# Fitting a minibinder to the strands and helices of a staphylococcal oxidoreductase

The surface covered on this target, an NAD(P)H quinone oxidoreductase from Staphylococcus, centers on two largely hydrophobic strands bordered by helices and loops. A 76-residue minibinder pairs its own two strands with them and sets two helices against the surrounding surface. All structures and outcomes here are computed from a model, so they are plausible but have not been measured.

Target sequence: MVIIVVVSDLYKMNFNPVAQKSDFKYLKNNNFFKYPIEQEHSYKNNILSKEIKSELSKLLWADIIIFQFPLWWSSVPAILKGWFDKVLIYGGIYGGAYGKFKNARLSNKKAIISTTTGSSGDIHKQVLFHISHGIVEYTGMQCLDTLIAYEIDKDQNSRDEYIEFFKNKIKYI

Starting binder sequence: VELHVTEDLERGQEIEREARQRAIDAGDPDPDDLANRVLPPRILVVRDGDSADARAQRLLLVGNGQGLVEVMEARL

Predicted structure:
């Protein structure tokens, strides 16, 4: 049995997180800029940037997507937020011909949110709902679990507990 | 269990094709039907590599009836 894992290590890739007008070489509407409209235009005409095409290809290839990040300001770091903004394209992943939730393009896929914190505990799961529901489920993916590892900076035991917890969660997928 | 971790989708797809060809050469039934049952799920990890232990974040396990894939940890 062969297990294939593809990793998008955003810092190592020097992924560009900034969603801006200059992302689009050929605008559909030169008079009024709307980021999602230009995403759809670029997707339909196969003129997305190489960086975004590459990430989109990985995303469409995968059956399971794991988002792994430190919890900053009750959210994802800016670099991962940029990945959401630029890769989860309007008209190619959600909206337009696809819709939202179960009608979105990623509806046959599963996702795991795996986040770490230096906090000692008691982060209410609702804190992550804007990610798990507002992003993951909105684009069609089934959010299997939200994994929060507490006190990750404290010592090796905390990191070992996180690793063991993660292993137990994914063995039943 | 044969675990392959790559940052390159084309390399991952090449490994999948080679595994499918090995199954065909071994006389296994149609790999398109069995690929969904024999080959494990395709996994994408999207991560912030600026974590305190980036190698521990390579814990990429997909278990099946054969057992569990161990953490490719930064066994530091």
């Amino acid at each position: 049995m062969v297990i294939i894992v593809v990793v998008s290590d955003l810092y190592k890739m020097n992924f560009n997180p900034v969603a801006q007008k200059s992302d689009f070489k050929y605008l559909k509407n030169n008079n009024f800029f709307k980021y999602p409209i230009e995403q759809e235009h670029s997707y339909k005409n196969n003129i997305l940037s190489k960086e975004i095409k590459s990430e989109l290809s990985k995303l469409l290839w995968a059956d399971i997507i794991i988002f792994q990040f430190p919890l900053w300001w009750s959210s994802v770091p800016a670099i991962l937020k940029g990945w959401f903004d630029k890769v989860l394209i309007y008209g190619g992943i959600y909206g337009g011909a696809y819709g939202k939730f179960k009608n979105a393009r990623l509806s046959n896929k599963k996702a795991i949110i795996s986040t770490t914190t230096g906090s000692s505990g008691d982060i209410h799961k609702q804190v992550l709902f804007h990610i798990s529901h507002g992003i993951v489920e909105y684009t069609g993916m089934q959010c299997l679990d939200t994994l929060i590892a507490y006190e990750i900076d404290k010592d090796q035991n905390s990191r070992d507990e996180y690793i063991e917890f993660f292993k137990n969660k994914i063995k039943y997928i | 269990v044969e675990l392959h971790v790559t940052e390159d989708l084309e390399r991952g797809q090449e490994i999948e094709r080679e595994a499918r060809q090995r199954a065909i050469d071994a006389g296994d039934p149609d790999p398109d039907d069995l690929a969904n049952r024999v080959l494990p799920p395709r996994i994408l990890v999207v991560r912030d590599g600026d974590s305190a232990d980036a190698r521990a974040q390579r814990l990429l396990l997909v278990g099946n009836g054969q057992g569990l894939v161990e953490v490719m940890e930064a066994r530091l």

Every replacement is made in the binder. Each variant is built from and compared with the reference, the best design so far, which at first is the starting binder.

## The paired strands and a neighboring loop

The variant with P40->K and R42->M is predicted to bind tighter than the reference. In the binder's second strand, P40 has no lasting contact, while R42 rests against target W61 and A62. After the change, K40 lies against target W61 and D63 and hydrogen-bonds to their backbones, and M42 meets target K58, L59 and I65.

The binder shifts, and its L39 now pairs with target V2 and I4. Proline lacks a backbone NH, so removing it may help the strands pair, though the two replacements cannot be judged separately. Both enter the reference.

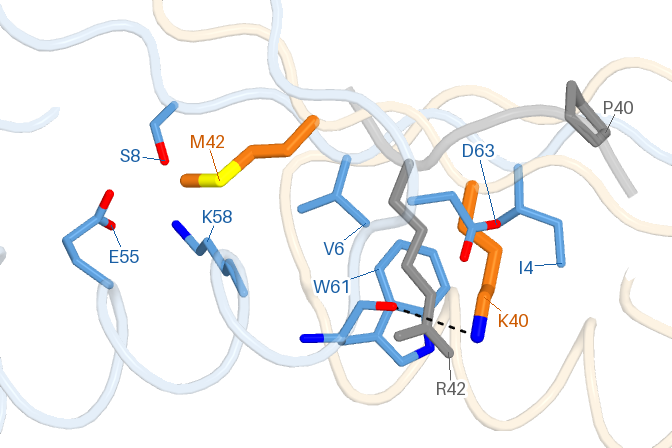
P40->K and R42->M near target K58, W61 and D63, with the old binder laid onto the new pose, old side chains in gray, new ones in orange and target residues in blue. Each close-up shows one of several predicted models, with close polar atoms joined by dashes; the text counts only contacts that most of the models share.

With E7->R applied, binding is predicted to be greatly reduced. E7, in the loop after the binder's first strand, forms a salt bridge with target K12. Arginine would put a positive charge beside that lysine, which may be why the variant has no reliable placement on the target. E7 stays.

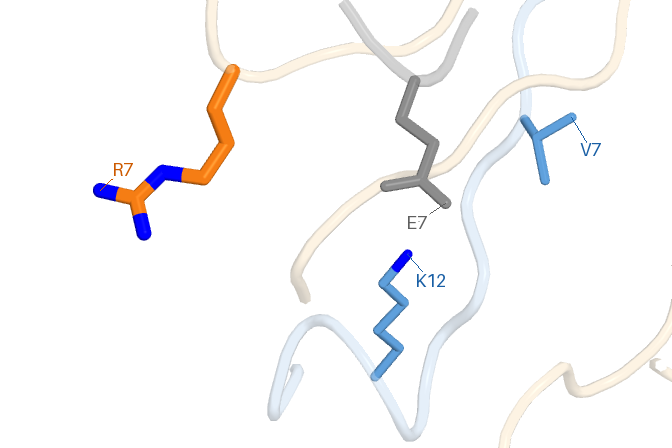
E7->R laid onto the reference pose, beside target V7 and K12.

Carrying V38->F, the binder is expected to attach far less firmly. V38 sits early in the second strand, against target I4, and with phenylalanine there no convincing complex emerges. Both side chains are hydrophobic, so the likely problem is that the ring does not fit. Valine is kept.

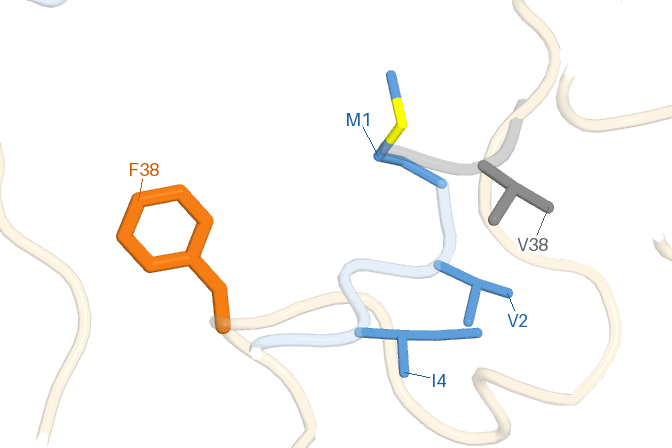
V38->F laid onto the reference pose, near target M1, V2 and I4.

The binder is changed by V45->A and R47->A, and what follows is a severe impairment of predicted binding. V45 pairs with the backbone of target S8 and L10 and touches D9 and Q68, while R47, in the following loop, forms a salt bridge with target D9. The variant sits in a different pose, where neither alanine holds a contact. The loss cannot be assigned to either replacement alone, and both are dropped.

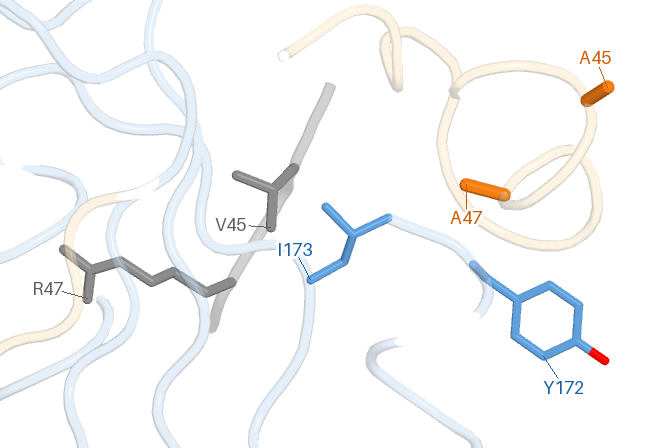
V45->A and R47->A with target Y172 and I173, the old binder laid onto the new pose.

## The helices and the strand between them

Due to Q13->S and Q57->A, the modelled interaction is badly undermined. Q13, in the binder's first helix, only grazes target W61, and Q57, in the second, brushes target F69, P70 and T116. Such light contacts do not explain why the variant cannot be placed with confidence. Both glutamines remain.

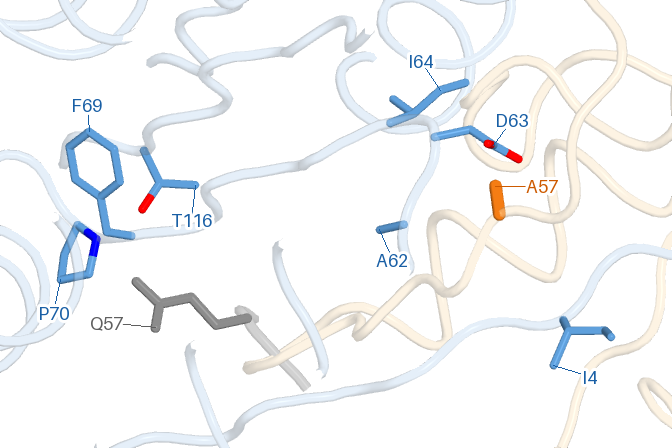
Q57->A laid onto the reference pose, with target F69, P70 and T116.

With A52->E, the binder is expected to bind more tightly. A52, at the start of the second helix, touches target D153, and glutamate puts a like charge near that aspartate, so the local contact does not explain the gain. Changes elsewhere may contribute: binder D53 is no longer close to target D153, and binder T6, I43 and D48 gain contacts with target V6, Q68 and Y11, respectively. E52 joins the reference.

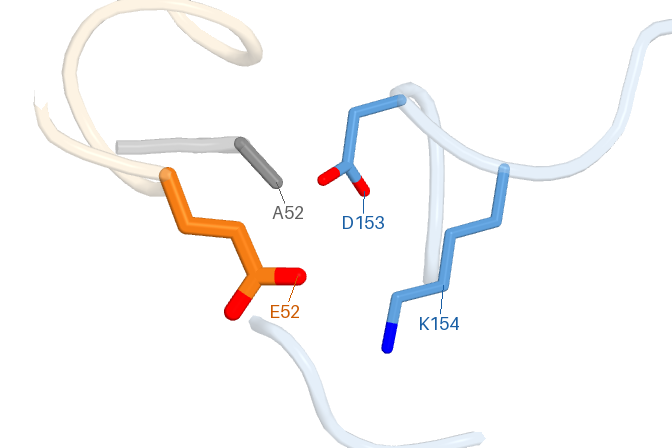
A52->E beside target D153 and K154.

Set against this reference, the P41->R variant is predicted to bind more weakly. P41, in the second strand, rests on target I3 and V5 and pairs with V6. Arginine adds a backbone hydrogen bond to target I4 and lies against V5 and I64, but binder M42, I43 and V45 lose some packing. A long, charged side chain among hydrophobic neighbors probably costs more than the added bond returns. The replacement is dropped.

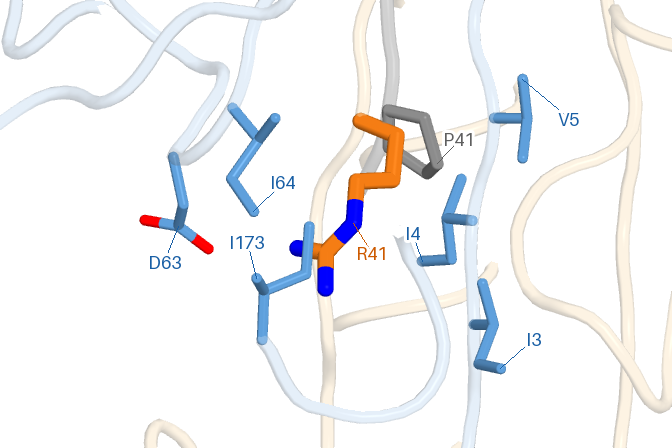
P41->R among target I3, I4, V5 and I64.

With I15->M applied, predicted binding is reduced. Both side chains reach target I4 from the first helix, so the contact itself offers little explanation. Flexible methionine may fit less snugly than branched isoleucine, and farther away binder R55 and A56 lose touch with target D153 and T116, respectively. I15 stays.

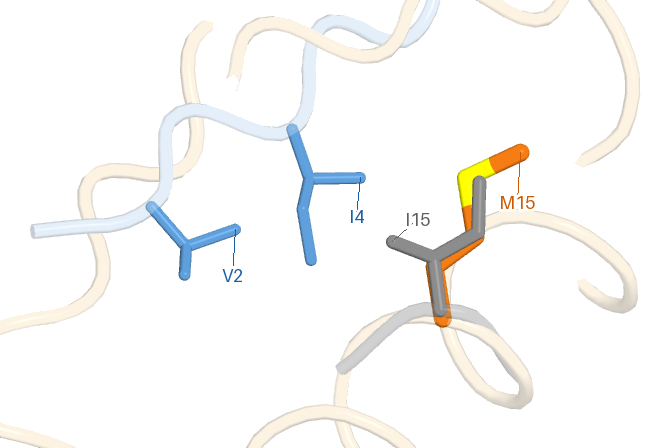
I15->M next to target V2 and I4.

Carrying L9->S and N64->V, the binder is expected to attach much less firmly. L9, in the first helix, lies against target S57, K58 and W61. N64, in the second, hydrogen-bonds to target Q68 and Y162 and touches F166. Serine gives up hydrophobic bulk and valine gives up side-chain hydrogen bonding, and either could account for the lack of a dependable pose. Neither is kept.

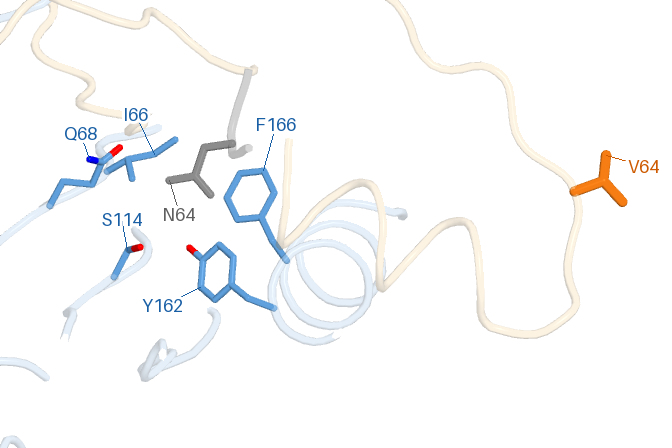
N64->V laid onto the reference pose, near target Q68, S114, Y162 and F166.

## Side chains along the second strand

After K40->Y and V45->Y, what follows for computed binding is a large impairment. K40 holds the target around W61 and D63, while V45 pairs with target S8 and L10 toward the strand's other end. With tyrosines there, no trustworthy pose is found, suggesting that at least one site cannot accommodate a large ring. The reference is unchanged.

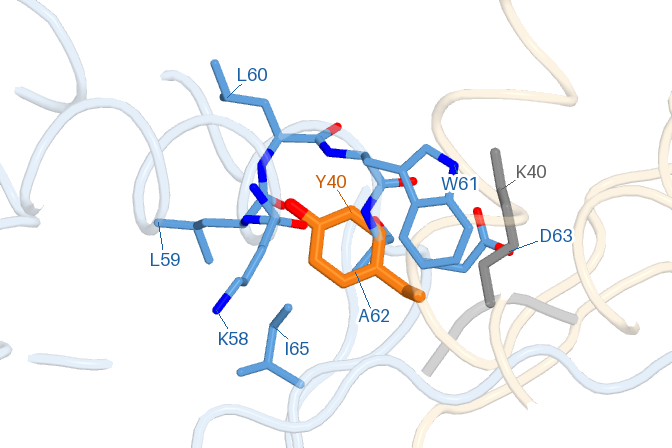
K40->Y laid onto the reference pose, beside target W61, A62 and D63.

Due to P41->V and G63->L, the predicted interaction is reinforced. V41 pairs with target I4 as well as V6 and nestles against V5 and I66. Arginine makes the same backbone bonds at this position, so any advantage of valine probably lies in its compact, hydrophobic side chain, which suits a strand.

In the second helix, G63 scarcely reaches target I163, whereas leucine leans on target R159 and Y162. Leucine also favors a helix more than glycine does. Either replacement could supply the gain, and both are carried forward.

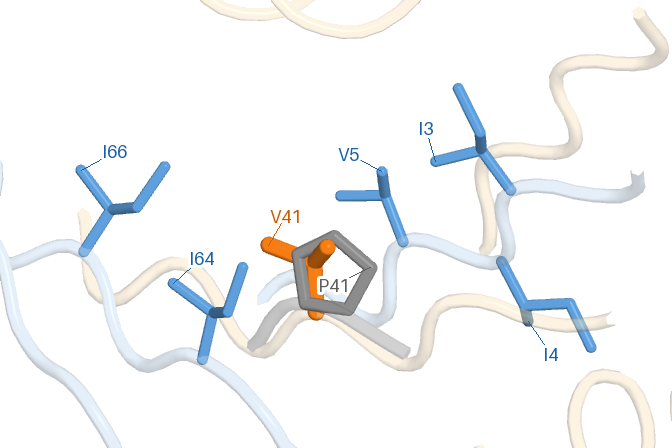
P41->V among target I4, V5, I64 and I66.

With L44->I, the binder is expected to bind less tightly. Isoleucine keeps leucine's backbone pairing with target I66 and Q68 and its contacts with F67 and W83, and also reaches target L10. However, binder I43, V46 and D48 lose contact with target Q68, L80 and Y11, respectively. Branching closer to the backbone may disturb these neighbors. L44 is retained.

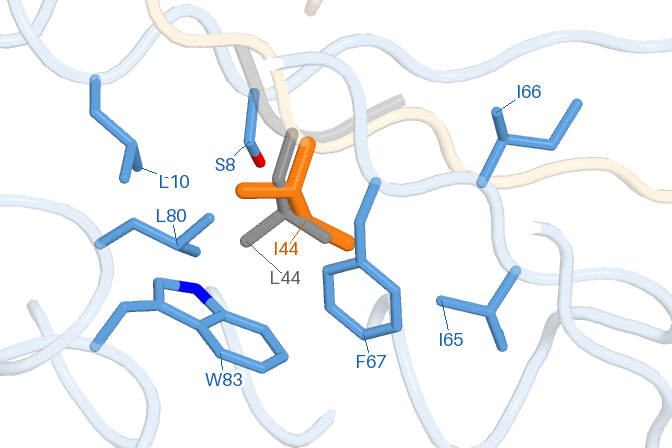
L44->I near target L10, F67, L80 and W83.

The variant with E16->M and M42->W is modelled as a weaker binder than the reference. In the first helix, M16 trades glutamate's hydrogen bond to target W61 for nonpolar contact with I4 and W61. W42 keeps methionine's contacts with target K58 and L59, adds V6, I65 and W83, and hydrogen-bonds to S8. Wider contact need not mean a better fit: the ring may crowd the site, or the lost hydrogen bond may matter more. Both replacements are dropped.

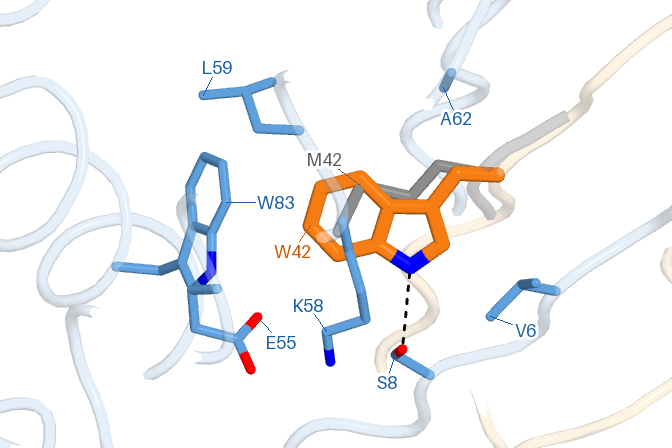
M42->W among target V6, S8, K58, L59 and W83.

With I43->F and L68->P applied, binding is predicted to be reduced. F43 keeps isoleucine's contacts with target V5, I66 and Q68 and adds V7. L68, in the second helix, lies against target I3, F166 and I170, all of which proline gives up, and the binder shifts. Proline's tendency to break helices makes it a plausible cause, but the phenylalanine may share responsibility. Neither is adopted.

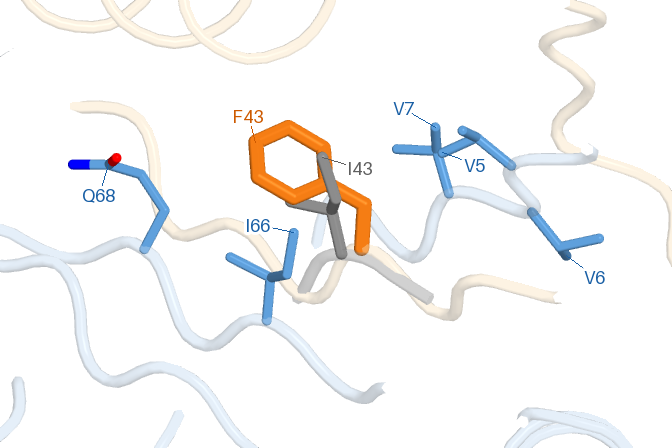
I43->F beside target V5, V7, I66 and Q68.

Carrying K40->M and L63->T, the binder is expected to attach less firmly. M40 preserves the strand pairing with target D63 and I64 but loses lysine's hydrogen bond to the backbone of target W61. The shorter T63 touches target I163 instead of R159 and Y162. Either the polar link or the helix packing could be what is missed, and K40 and L63 both stay.

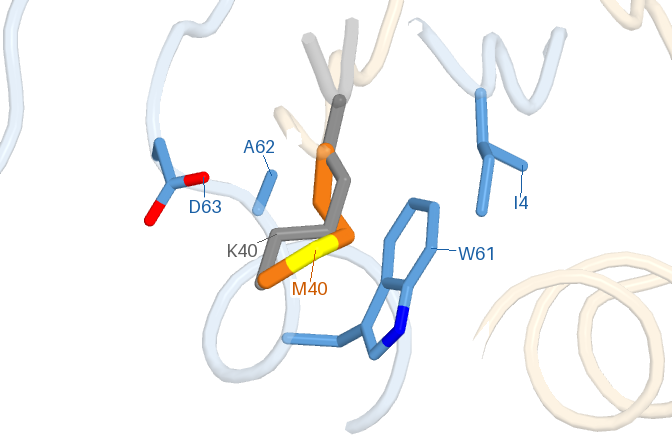
K40->M near target W61, A62 and D63.

## The loops and strand edges

The binder is changed by R37->D and I43->L, and predicted binding is impaired. In the loop before the second strand, residue 37 keeps its backbone bond to target V2 despite the charge reversal. L43 still pairs with target V6 and S8 and touches I66, but exchanges V5 and Q68 for V7 as the binder shifts. Isoleucine's shape may suit this site better, although the new charge could also be at fault. The reference stands.

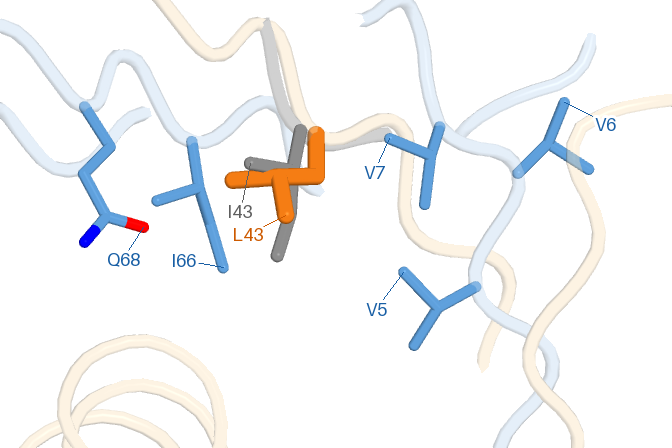
I43->L with target V5, V7, I66 and Q68.

Due to R47->I, the modelled interaction is reinforced. Arginine's salt bridge with target D9 disappears, and isoleucine only skims target D9 and Y11, so the local contacts do not account for the gain. The binder may settle better elsewhere: its A19 meets target V2, its A35 pairs with the backbone of target M1, and its R37 touches that same methionine. I47 enters the reference.

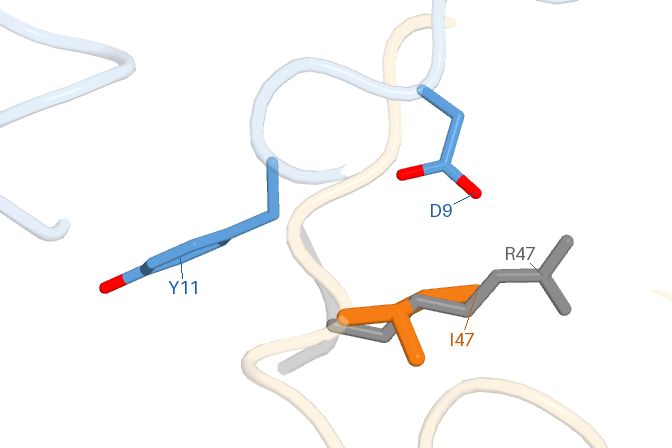
R47->I beside target D9 and Y11.

With H4->N, the binder is expected to bind about as tightly as before. In the first strand, both residues make backbone hydrogen bonds to target I3 and V5, which probably explains why this exchange of side chains matters little. The reference keeps H4.

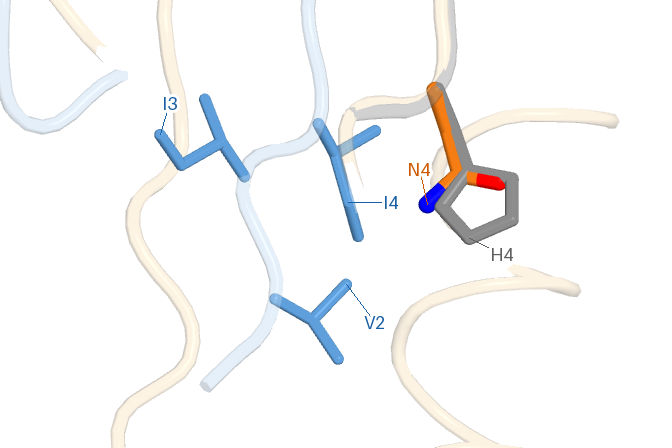
H4->N alongside target V2, I3 and I4.

## The interface as a whole

The best design carries P40->K, P41->V, R42->M, R47->I, A52->E and G63->L. It is predicted to bind far better than the starting binder, and its interface is modelled with confidence.

Final binder sequence: VELHVTEDLERGQEIEREARQRAIDAGDPDPDDLANRVLKVMILVVIDGDSEDARAQRLLLVLNGQGLVEVMEARL

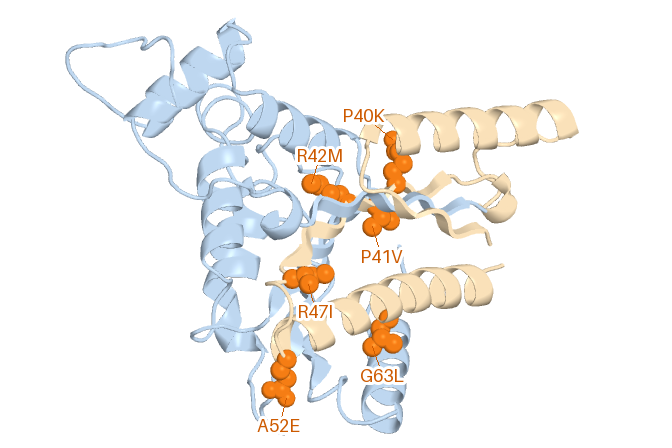
The whole final complex, with the target in pale blue, the binder in pale orange and side chains that differ from the start as orange spheres.

The predictions favor a binder whose second strand, from about 39 to 46, pairs with both target strands, supported by the first strand's backbone. Compact hydrophobic side chains suit binder positions 38, 41, 43 and 45, with methionine at 42, leucine at 44 and a lysine at 40 that can hydrogen-bond to the backbone of target W61.

Around this core, the favored design keeps hydrophobic L9, I15, L63 and L68 on its helices. It also keeps specific polar partners: E7 for target K12, E16 for target W61, and Q57 and N64 for target Q68. Isoleucine at 47 and glutamate at 52 are preferred too, for reasons their own contacts leave unclear.

The predictions disfavor arginine at 7 or 41, phenylalanine at 38, and even the mild changes to methionine at 15 or isoleucine at 44. Other large rings along the second strand and proline in the second helix also look best avoided, though that evidence comes only from paired replacements.